A proline in a loop of flavin reductase is the landmark of this site, with several side chains of the starting binder gathered around it. Nearby, the target presents a phenylalanine, a tryptophan and a strand with accessible backbone. The binder is a 67-residue minibinder that meets this surface mainly through its third and fourth helices.

Target sequence: MDRTHEDSLTERYRELSDDIAAAVAVVSVKRGTALHAITVDSFLDVSYDPPTMAVSIYGGSRMMESLEMSDHYAISLLNSSQRDVSERLGASGQPLYGSLKGIDTFPAPHSGQPVLTDAIAWFELRQTQTLEIATHYLVVGEVVSMGTGVNSSKSKPLLRWRKGYGTIGPR

Starting binder sequence: GLTREERRRKIIELLGISEEEYEKYSEEAFDFLLDTYLALRAKGYSEEKARKFIAEAFESYKAYAAR

Folding the sequences together gives this model.
């Protein structure tokens, strides 16, 4: 099997996996006195009892380094008005520190991890497992506190599909 | 800024809890909640919204501690 065939397989997978419609979230963590955050769409609820979530993080990322330094982190579900937040925190080459500058956050009550104030819902998590899977880590956390954003009653989810953003249409 | 005692009295009032209930939990957690309330108020959110926000966070914090 040569590298050209493997590159073709990977490219085809990227093309087809773009059809995975996904909610958009921000993973955030304290790093020293700074706040570090990235956009993710590779997350899931794992269990209701105990409340458990998982997120897939690229193993070579600065976020994975930050998560290795902290027992706690946060996940904030984005609403349809937060496309610009998603684009900013999803951009390659963004600075490690100051990524949340200008984005309202508050410290969650167990560990002070930054949660986006205007999210639909937010979760403060304590890491319980980390599994190395291919190029990524599946970071598993138990929810230690949670809530809704300050304006969540009017919010629709931010969704990603085929490199575009949208939300839930009328039923 | 607020003194330690002023912070304690303020968060007790905001959450509507007793002093006995306050003693069951972390001062650090209450500091995060109070700092959150004050930040929301400084940004122009109403007292009602800011109070509701931290009350919800506190309730989930308590529910976890009971597990």
């Amino acid at each position: 099997m040569d590298r050209t065939h493997e590159d073709s397989l990977t490219e085809r997978y990227r093309e087809l996996s773009d059809d995975i419609a996904a909610a958009v979230a921000v993973v955030s963590v304290k790093r020293g006195t700074a706040l570090h955050a990235i956009t993710v769409d590779s997350f899931l609820d794992v269990s209701y009892d105990p409340p458990t979530m998982a997120v897939s993080i690229y193993g070579g990322s600065r976020m994975m380094e930050s998560l290795e330094m902290s027992d706690h982190y946060a996940i904030s579900l984005l609403n349809s008005s937060q496309r610009d937040v998603s684009e900013r925190l999803g951009a390659s080459g963004q600075p490690l520190y100051g990524s949340l500058k200008g984005i309202d956050t508050f410290p969650a009550p167990h560990s002070g991890q930054p949660v986006l104030t205007d999210a639909i819902a937010w979760f403060e998590l304590r890491q319980t497992q980390t599994l190395e899977i291919a190029t990524h880590y599946l970071v598993v956390g138990e929810v230690v506190s949670m809530g809704t954003g300050v304006n969540s009653s009017k919010s629709k989810p931010l969704l990603r599909w085929r490199k575009g953003y949208g939300t839930i249409g009328p039923r | 800024g607020l003194t330690r005692e002023e912070r304690r009295r303020k968060i007790i009032e905001l959450l509507g809890i007793s002093e006995e209930e306050y003693e069951k939990y972390s001062e650090e957690a209450f500091d995060f909640l109070l700092d959150t309330y004050l930040a929301l108020r400084a940004k122009g959110y109403s007292e009602e919204k800011a109070r509701k926000f931290i009350a919800e966070a506190f309730e989930s914090y308590k529910a976890y501690a009971a597990r």

That proline is target P109. Every structure and binding effect described here is a computed prediction, not a measurement. Each variant is compared with its parent, the best design up to that point, and its changes carry forward only if it becomes the new parent.

## Variant 1: S60W

Binder S60, in helix 4, lies against target S145 and M146 and hydrogen-bonds to the M146 backbone. Introduced into the parent, S60W produces a large predicted loss in binding. No reliable bound arrangement emerges. The indole is probably too bulky this close to the strand, and it removes the bonding hydroxyl.

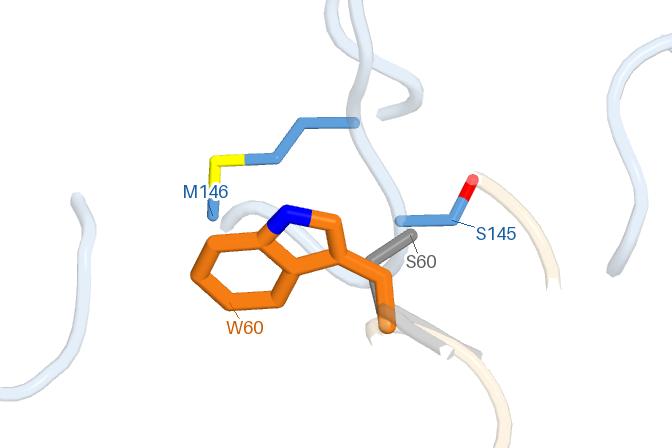
S60W beside target S145 and M146, with the old side chain in gray, the new one in orange and target residues in blue. In every panel, a dashed line is a polar contact in that particular model; the text follows the consensus of the predictions, so the two can differ.

## Variant 2: F53K and Y61R

The binder is changed by F53K and Y61R in helix 4, where F53 touches target F106, G149 and V150, and Y61 touches target P109 and H110. What follows is severe impairment of predicted binding, with no dependable pose. Replacing aromatic rings with charges may spoil the packing, but neither change can be blamed separately.

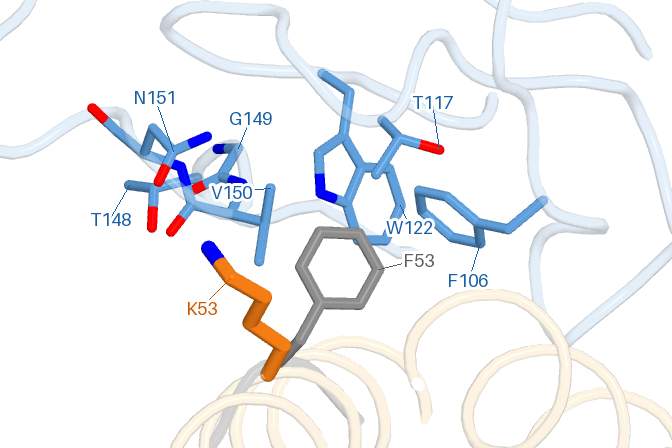
F53K, laid onto the parent's pose, near target F106, W122, G149 and V150.

## Variant 3: Y64H

Binder Y64, late in helix 4, rests on target H110, E142 and V144. Y64H is about neutral for predicted binding, so the parent stays. Histidine keeps the V144 contact and hydrogen-bonds to E142, which may offset the lost packing.

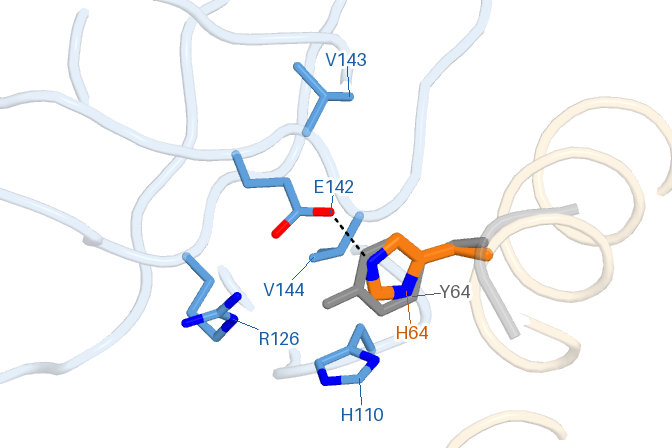
Y64H with target H110, E142 and V144.

## Variant 4: A39S

Binder A39, in helix 3, has no persistent target contact. A39S produces essentially no net change in modelled binding and is not kept. Serine makes no lasting contact either. Elsewhere, binder R67 gains a salt bridge to target D49, without evident benefit.

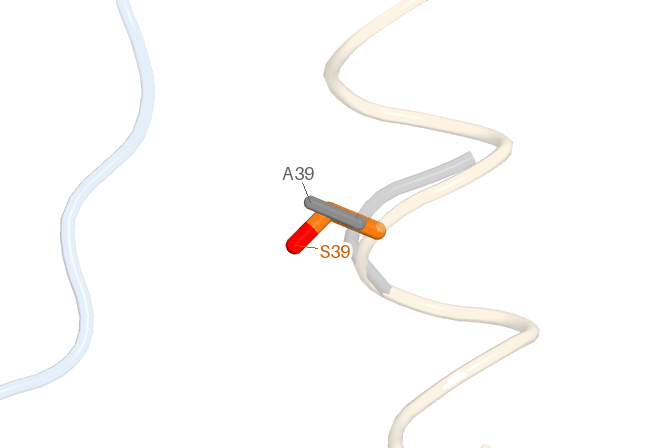
A39S, with no target residue near enough to draw.

## Variant 5: F53L

The change F53L replaces the helix 4 ring that touches target F106, G149 and V150. Predicted binding is enhanced, and this variant becomes the parent. Leucine retains the F106 contact, while binder A57 gains contact with target P109 and binder Y64 leaves target H110. A smaller hydrophobic side chain may let the helix settle more comfortably.

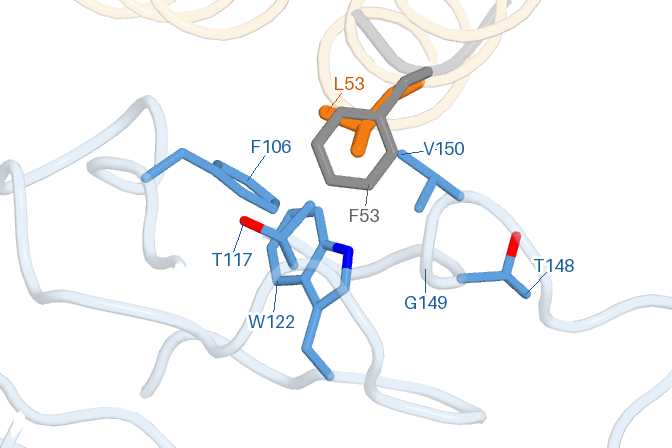
F53L among target F106, W122, G149 and V150.

## Variant 6: T36F and L53Y

Binder T36 in helix 3 and L53 in helix 4 both meet target F106. Together, T36F and L53Y are strongly unfavorable for predicted binding, and the binder cannot be placed with confidence. The added rings plausibly crowd F106, though their individual effects are unknown.

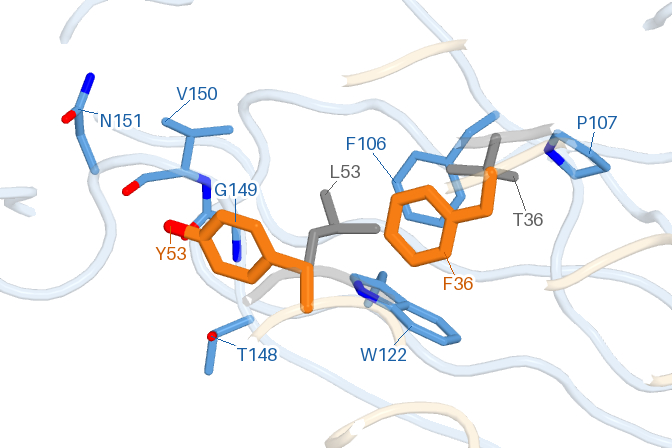
L53Y and T36F around target F106, P107 and V150.

## Variant 7: R67L

In the current parent, the binder's terminal R67 forms a salt bridge with target D49. R67L produces a loss in computed binding. Leucine finds no stable partner, although binder Y64 regains target H110. The missing charge pair is the likely cost.

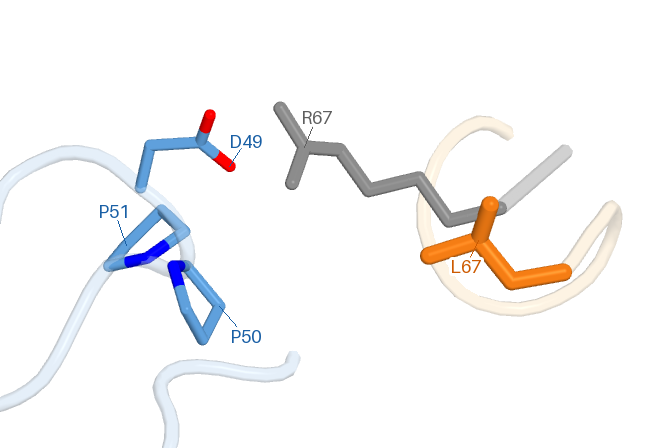
R67L near target D49, P50 and P51.

## Variant 8: K43I

The binder is changed by K43I in helix 3, where lysine lies against target D104 and forms a salt bridge with it. What follows is a steep fall in predicted binding, leaving the pose uncertain. A short, branched hydrocarbon cannot pair with a carboxylate, which probably accounts for the loss.

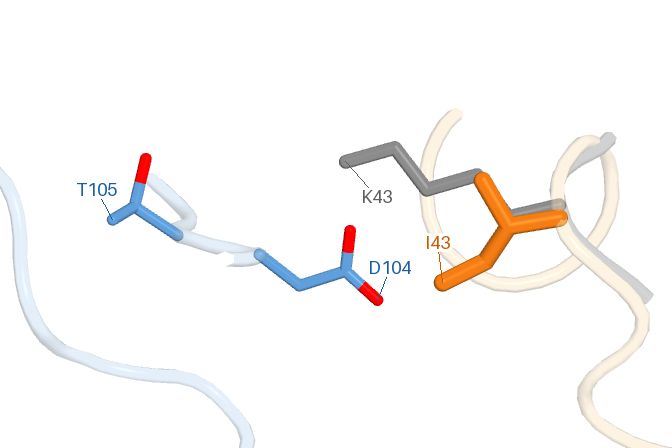
K43I, superimposed on the parent's pose, beside target D104 and T105.

## Variant 9: E28D

Binder E28, in helix 3, makes no sustained contact with the target. E28D is roughly neutral for modelled binding and is not retained. Aspartate also stays unengaged, so shortening this side chain while preserving its charge seems to disturb little.

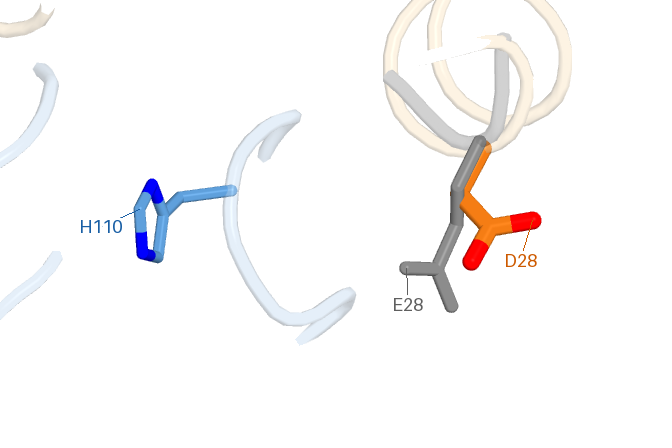
E28D near target H110.

## Variant 10: A29Y

Binder A29, in helix 3, sets its methyl group against target P109. Introduced into the parent, A29Y produces a large loss in expected binding. No trustworthy pose remains, suggesting that the helix passes too close to the proline to accommodate a tyrosine here.

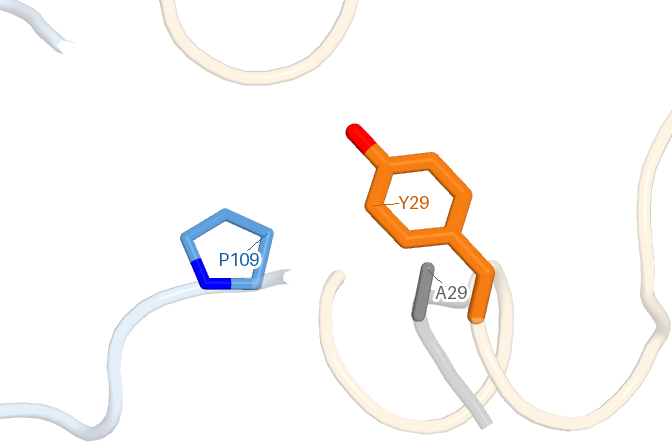
A29Y beside target P109.

## Variant 11: E56H

The change E56H replaces a helix 4 glutamate that lies along target G147 and T148, hydrogen-bonding to both the backbone and side chain of T148. Predicted binding is greatly impaired, and the binder's placement becomes unreliable. A rigid imidazole probably cannot reproduce the carboxylate's bonding geometry.

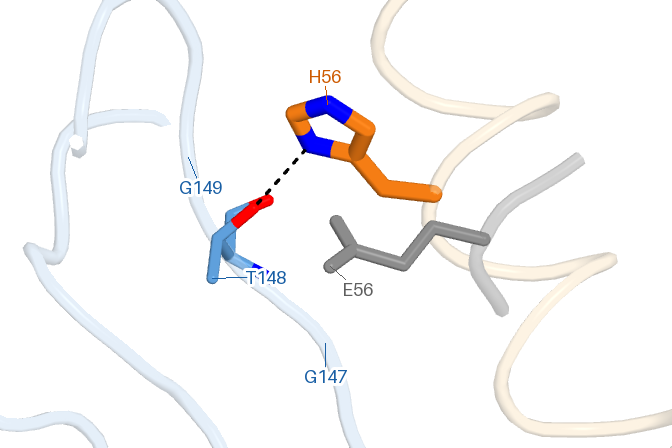
E56H with target G147, T148 and G149.

## Variant 12: E56D

E56D shortens the same binder glutamate, the partner of target G147 and T148, while keeping its charge. The change is unfavorable for predicted binding, though less so than histidine. Aspartate only grazes target M146 and T148. Charge alone appears insufficient: the carboxylate must also reach the strand.

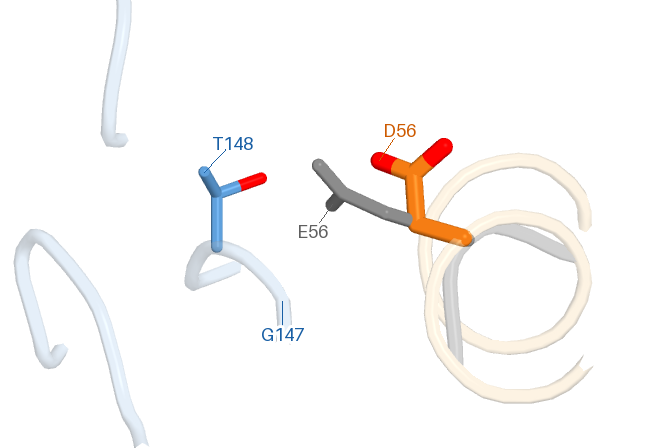
E56D beside target G147 and T148.

## Variant 13: F32M and T36K

In binder helix 3, F32 covers target P107, P109, S111 and G112, while T36 touches target F106. Introducing F32M and T36K produces a large computed loss in binding, with no convincing pose. Removing a flat ring from the loop or putting a charge beside F106 could each be responsible.

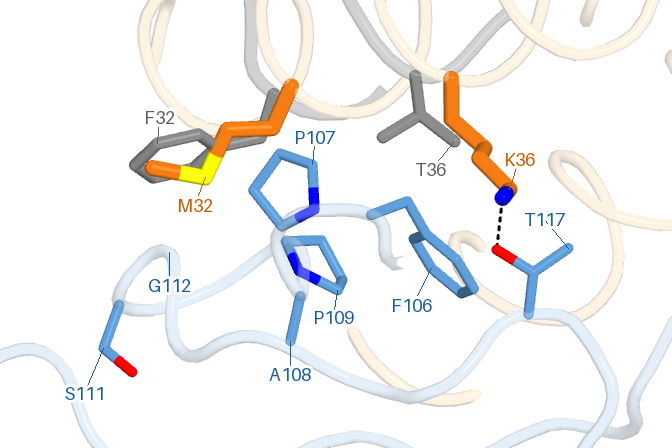
F32M and T36K with target F106, P107, P109, S111 and G112.

## Variant 14: A39S and K52R

The binder is changed by A39S in helix 3 and K52R in helix 4, where neither original residue consistently touches the target. What follows for predicted binding is enhancement, and both changes enter the parent.

S39 remains unengaged, whereas R52 hydrogen-bonds to target T148 and the G149 backbone. Binder K49 also gains contact with target V150. Since A39S alone is neutral in an earlier parent, arginine's long reach and hydrogen-bond donors are the likelier explanation, although K52R is not tested alone.

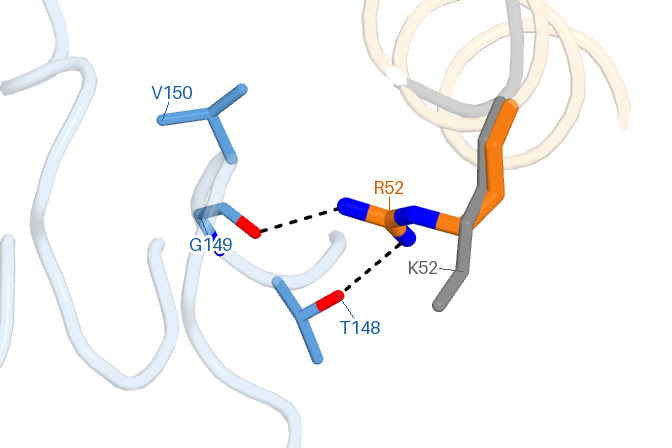
K52R beside target T148, G149 and V150.

## Variant 15: Y45F

Binder Y45, in the loop between helices 3 and 4, leans on target V150. Y45F is about neutral for predicted binding, so tyrosine stays. Phenylalanine preserves the contact, suggesting that the hydroxyl contributes little.

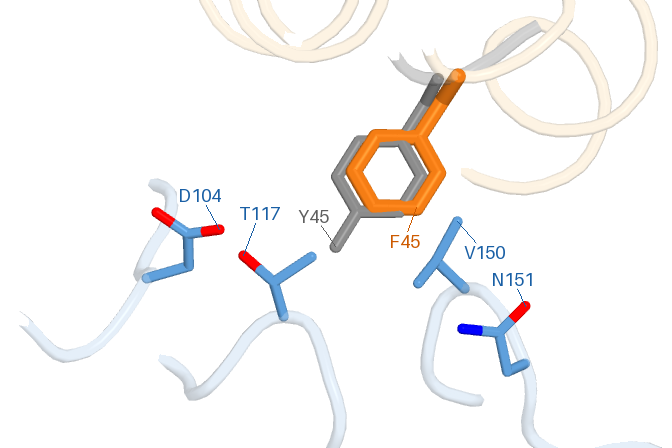
Y45F near target D104, V150 and N151.

## Variant 16: F32R

Binder F32 spreads from helix 3 across target P107, P109, S111 and G112. Introduced into the parent, F32R produces a gain in predicted binding and is carried forward. Arginine keeps those contacts and adds hydrogen bonds to the backbone of target P109 and H110. Its aliphatic stem and flat guanidinium seem to replace the ring's packing while supplying donors that phenylalanine lacks.

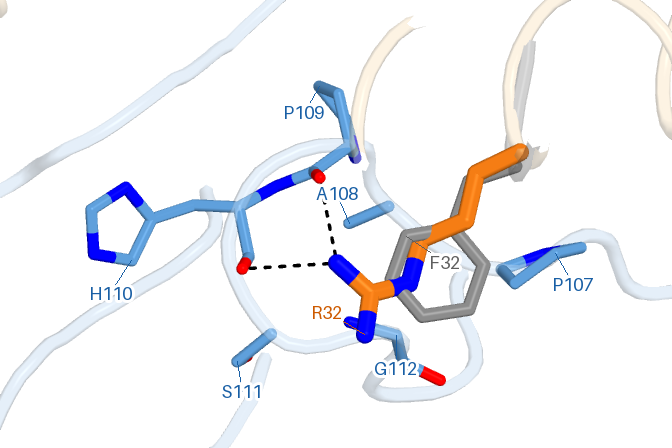
F32R against the target segment from P107 to G112.

## Variant 17: S60T

The binder is changed by S60T, at the helix 4 serine that touches target S145 and M146 and bonds to the M146 backbone. There is no appreciable net effect on modelled binding, and serine stays. Threonine maintains the same interactions, so an extra methyl apparently fits where an indole does not.

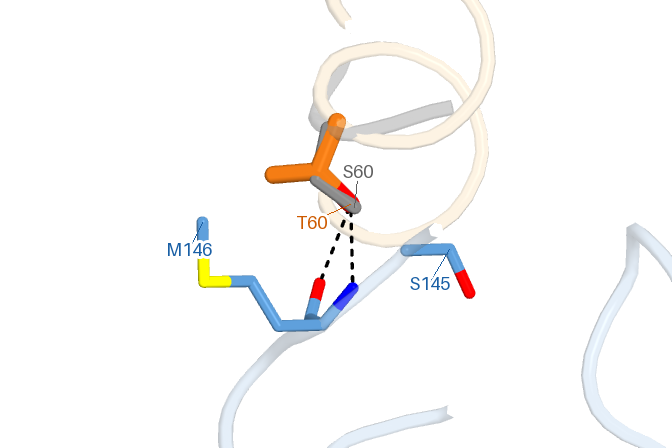
S60T with target S145 and M146.

## Variant 18: E56H

Binder E56 still lies along target G147 and hydrogen-bonds to T148, now in a parent containing R32, S39 and R52. Here E56H is strongly unfavorable for predicted binding. Histidine does bond to T148, but loses the backbone hydrogen bond and the packing along the strand. The interactions gained elsewhere apparently cannot make up for glutamate's fit.

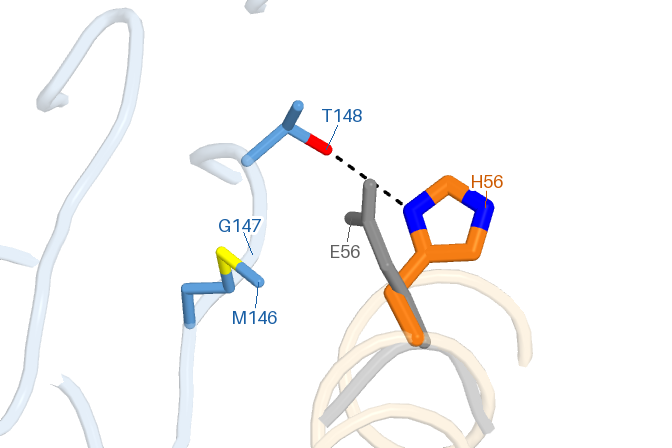
E56H beside target M146, G147 and T148.

## Variant 19: R32M

Binder R32 covers target P107, P109, S111 and G112 and bonds to the backbone of P109 and H110. R32M produces a large loss in predicted binding.

Methionine still touches P107, P109 and G112, but loses S111 and the hydrogen bonds. Binder A29 and K49 also lose their packing against target P109 and V150, respectively. A new hydrogen bond from binder Y64 to target R126 and a salt bridge from binder R67 to target E142 do not compensate. Methionine probably suffers from having neither a broad, flat group nor side-chain donors.

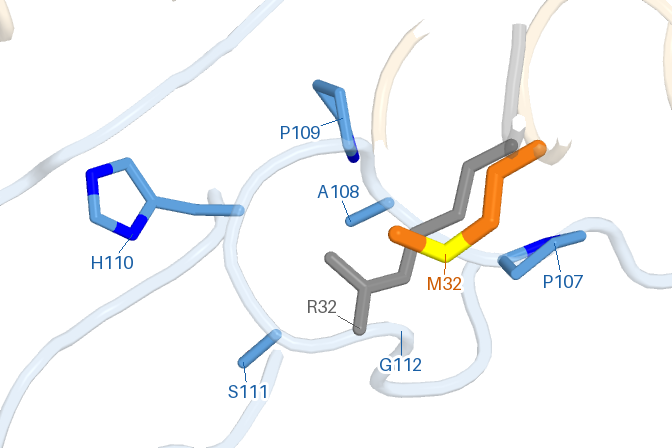
R32M against the target segment from P107 to G112.

## The resulting design

The best design is variant 16, which carries F32R, A39S, K52R and F53L. It is predicted to bind far better than the starting binder, and its interface is modelled with confidence.

Final binder sequence: GLTREERRRKIIELLGISEEEYEKYSEEAFDRLLDTYLSLRAKGYSEEKARRLIAEAFESYKAYAAR

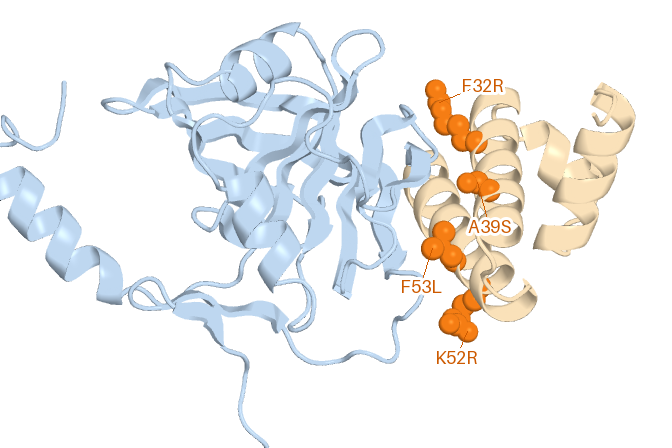
The whole final complex, with the target in pale blue, the binder in pale orange and side chains that differ from the start as orange spheres.

## What this target wants

Around target P109, the predictions favor close packing combined with hydrogen bonds to the loop backbone. Arginine at binder position 32 supplies both, and position 29 favors small alanine over tyrosine. Binder L33, A57 and Y61 also surround the proline, though none is tested alone. Against target F106, leucine is preferred to phenylalanine at binder position 53, with binder T36 alongside.

Along target S145 to G149, the predictions favor polar side chains of suitable reach: glutamate at binder position 56, serine or threonine at 60, and probably arginine at 52. Toward the edges, they favor keeping binder K43 and R67 positively charged, opposite target D104 and D49. Binder positions 28, 39, 45 and 64 tolerate the modest substitutions tried.

The predictions argue against large rings at binder positions 29 and 60, methionine at 32, histidine or aspartate at 56, and hydrophobic replacements for the salt-bridging residues. Adding bulk or positive charge around target F106 also looks risky, although that evidence comes only from paired changes.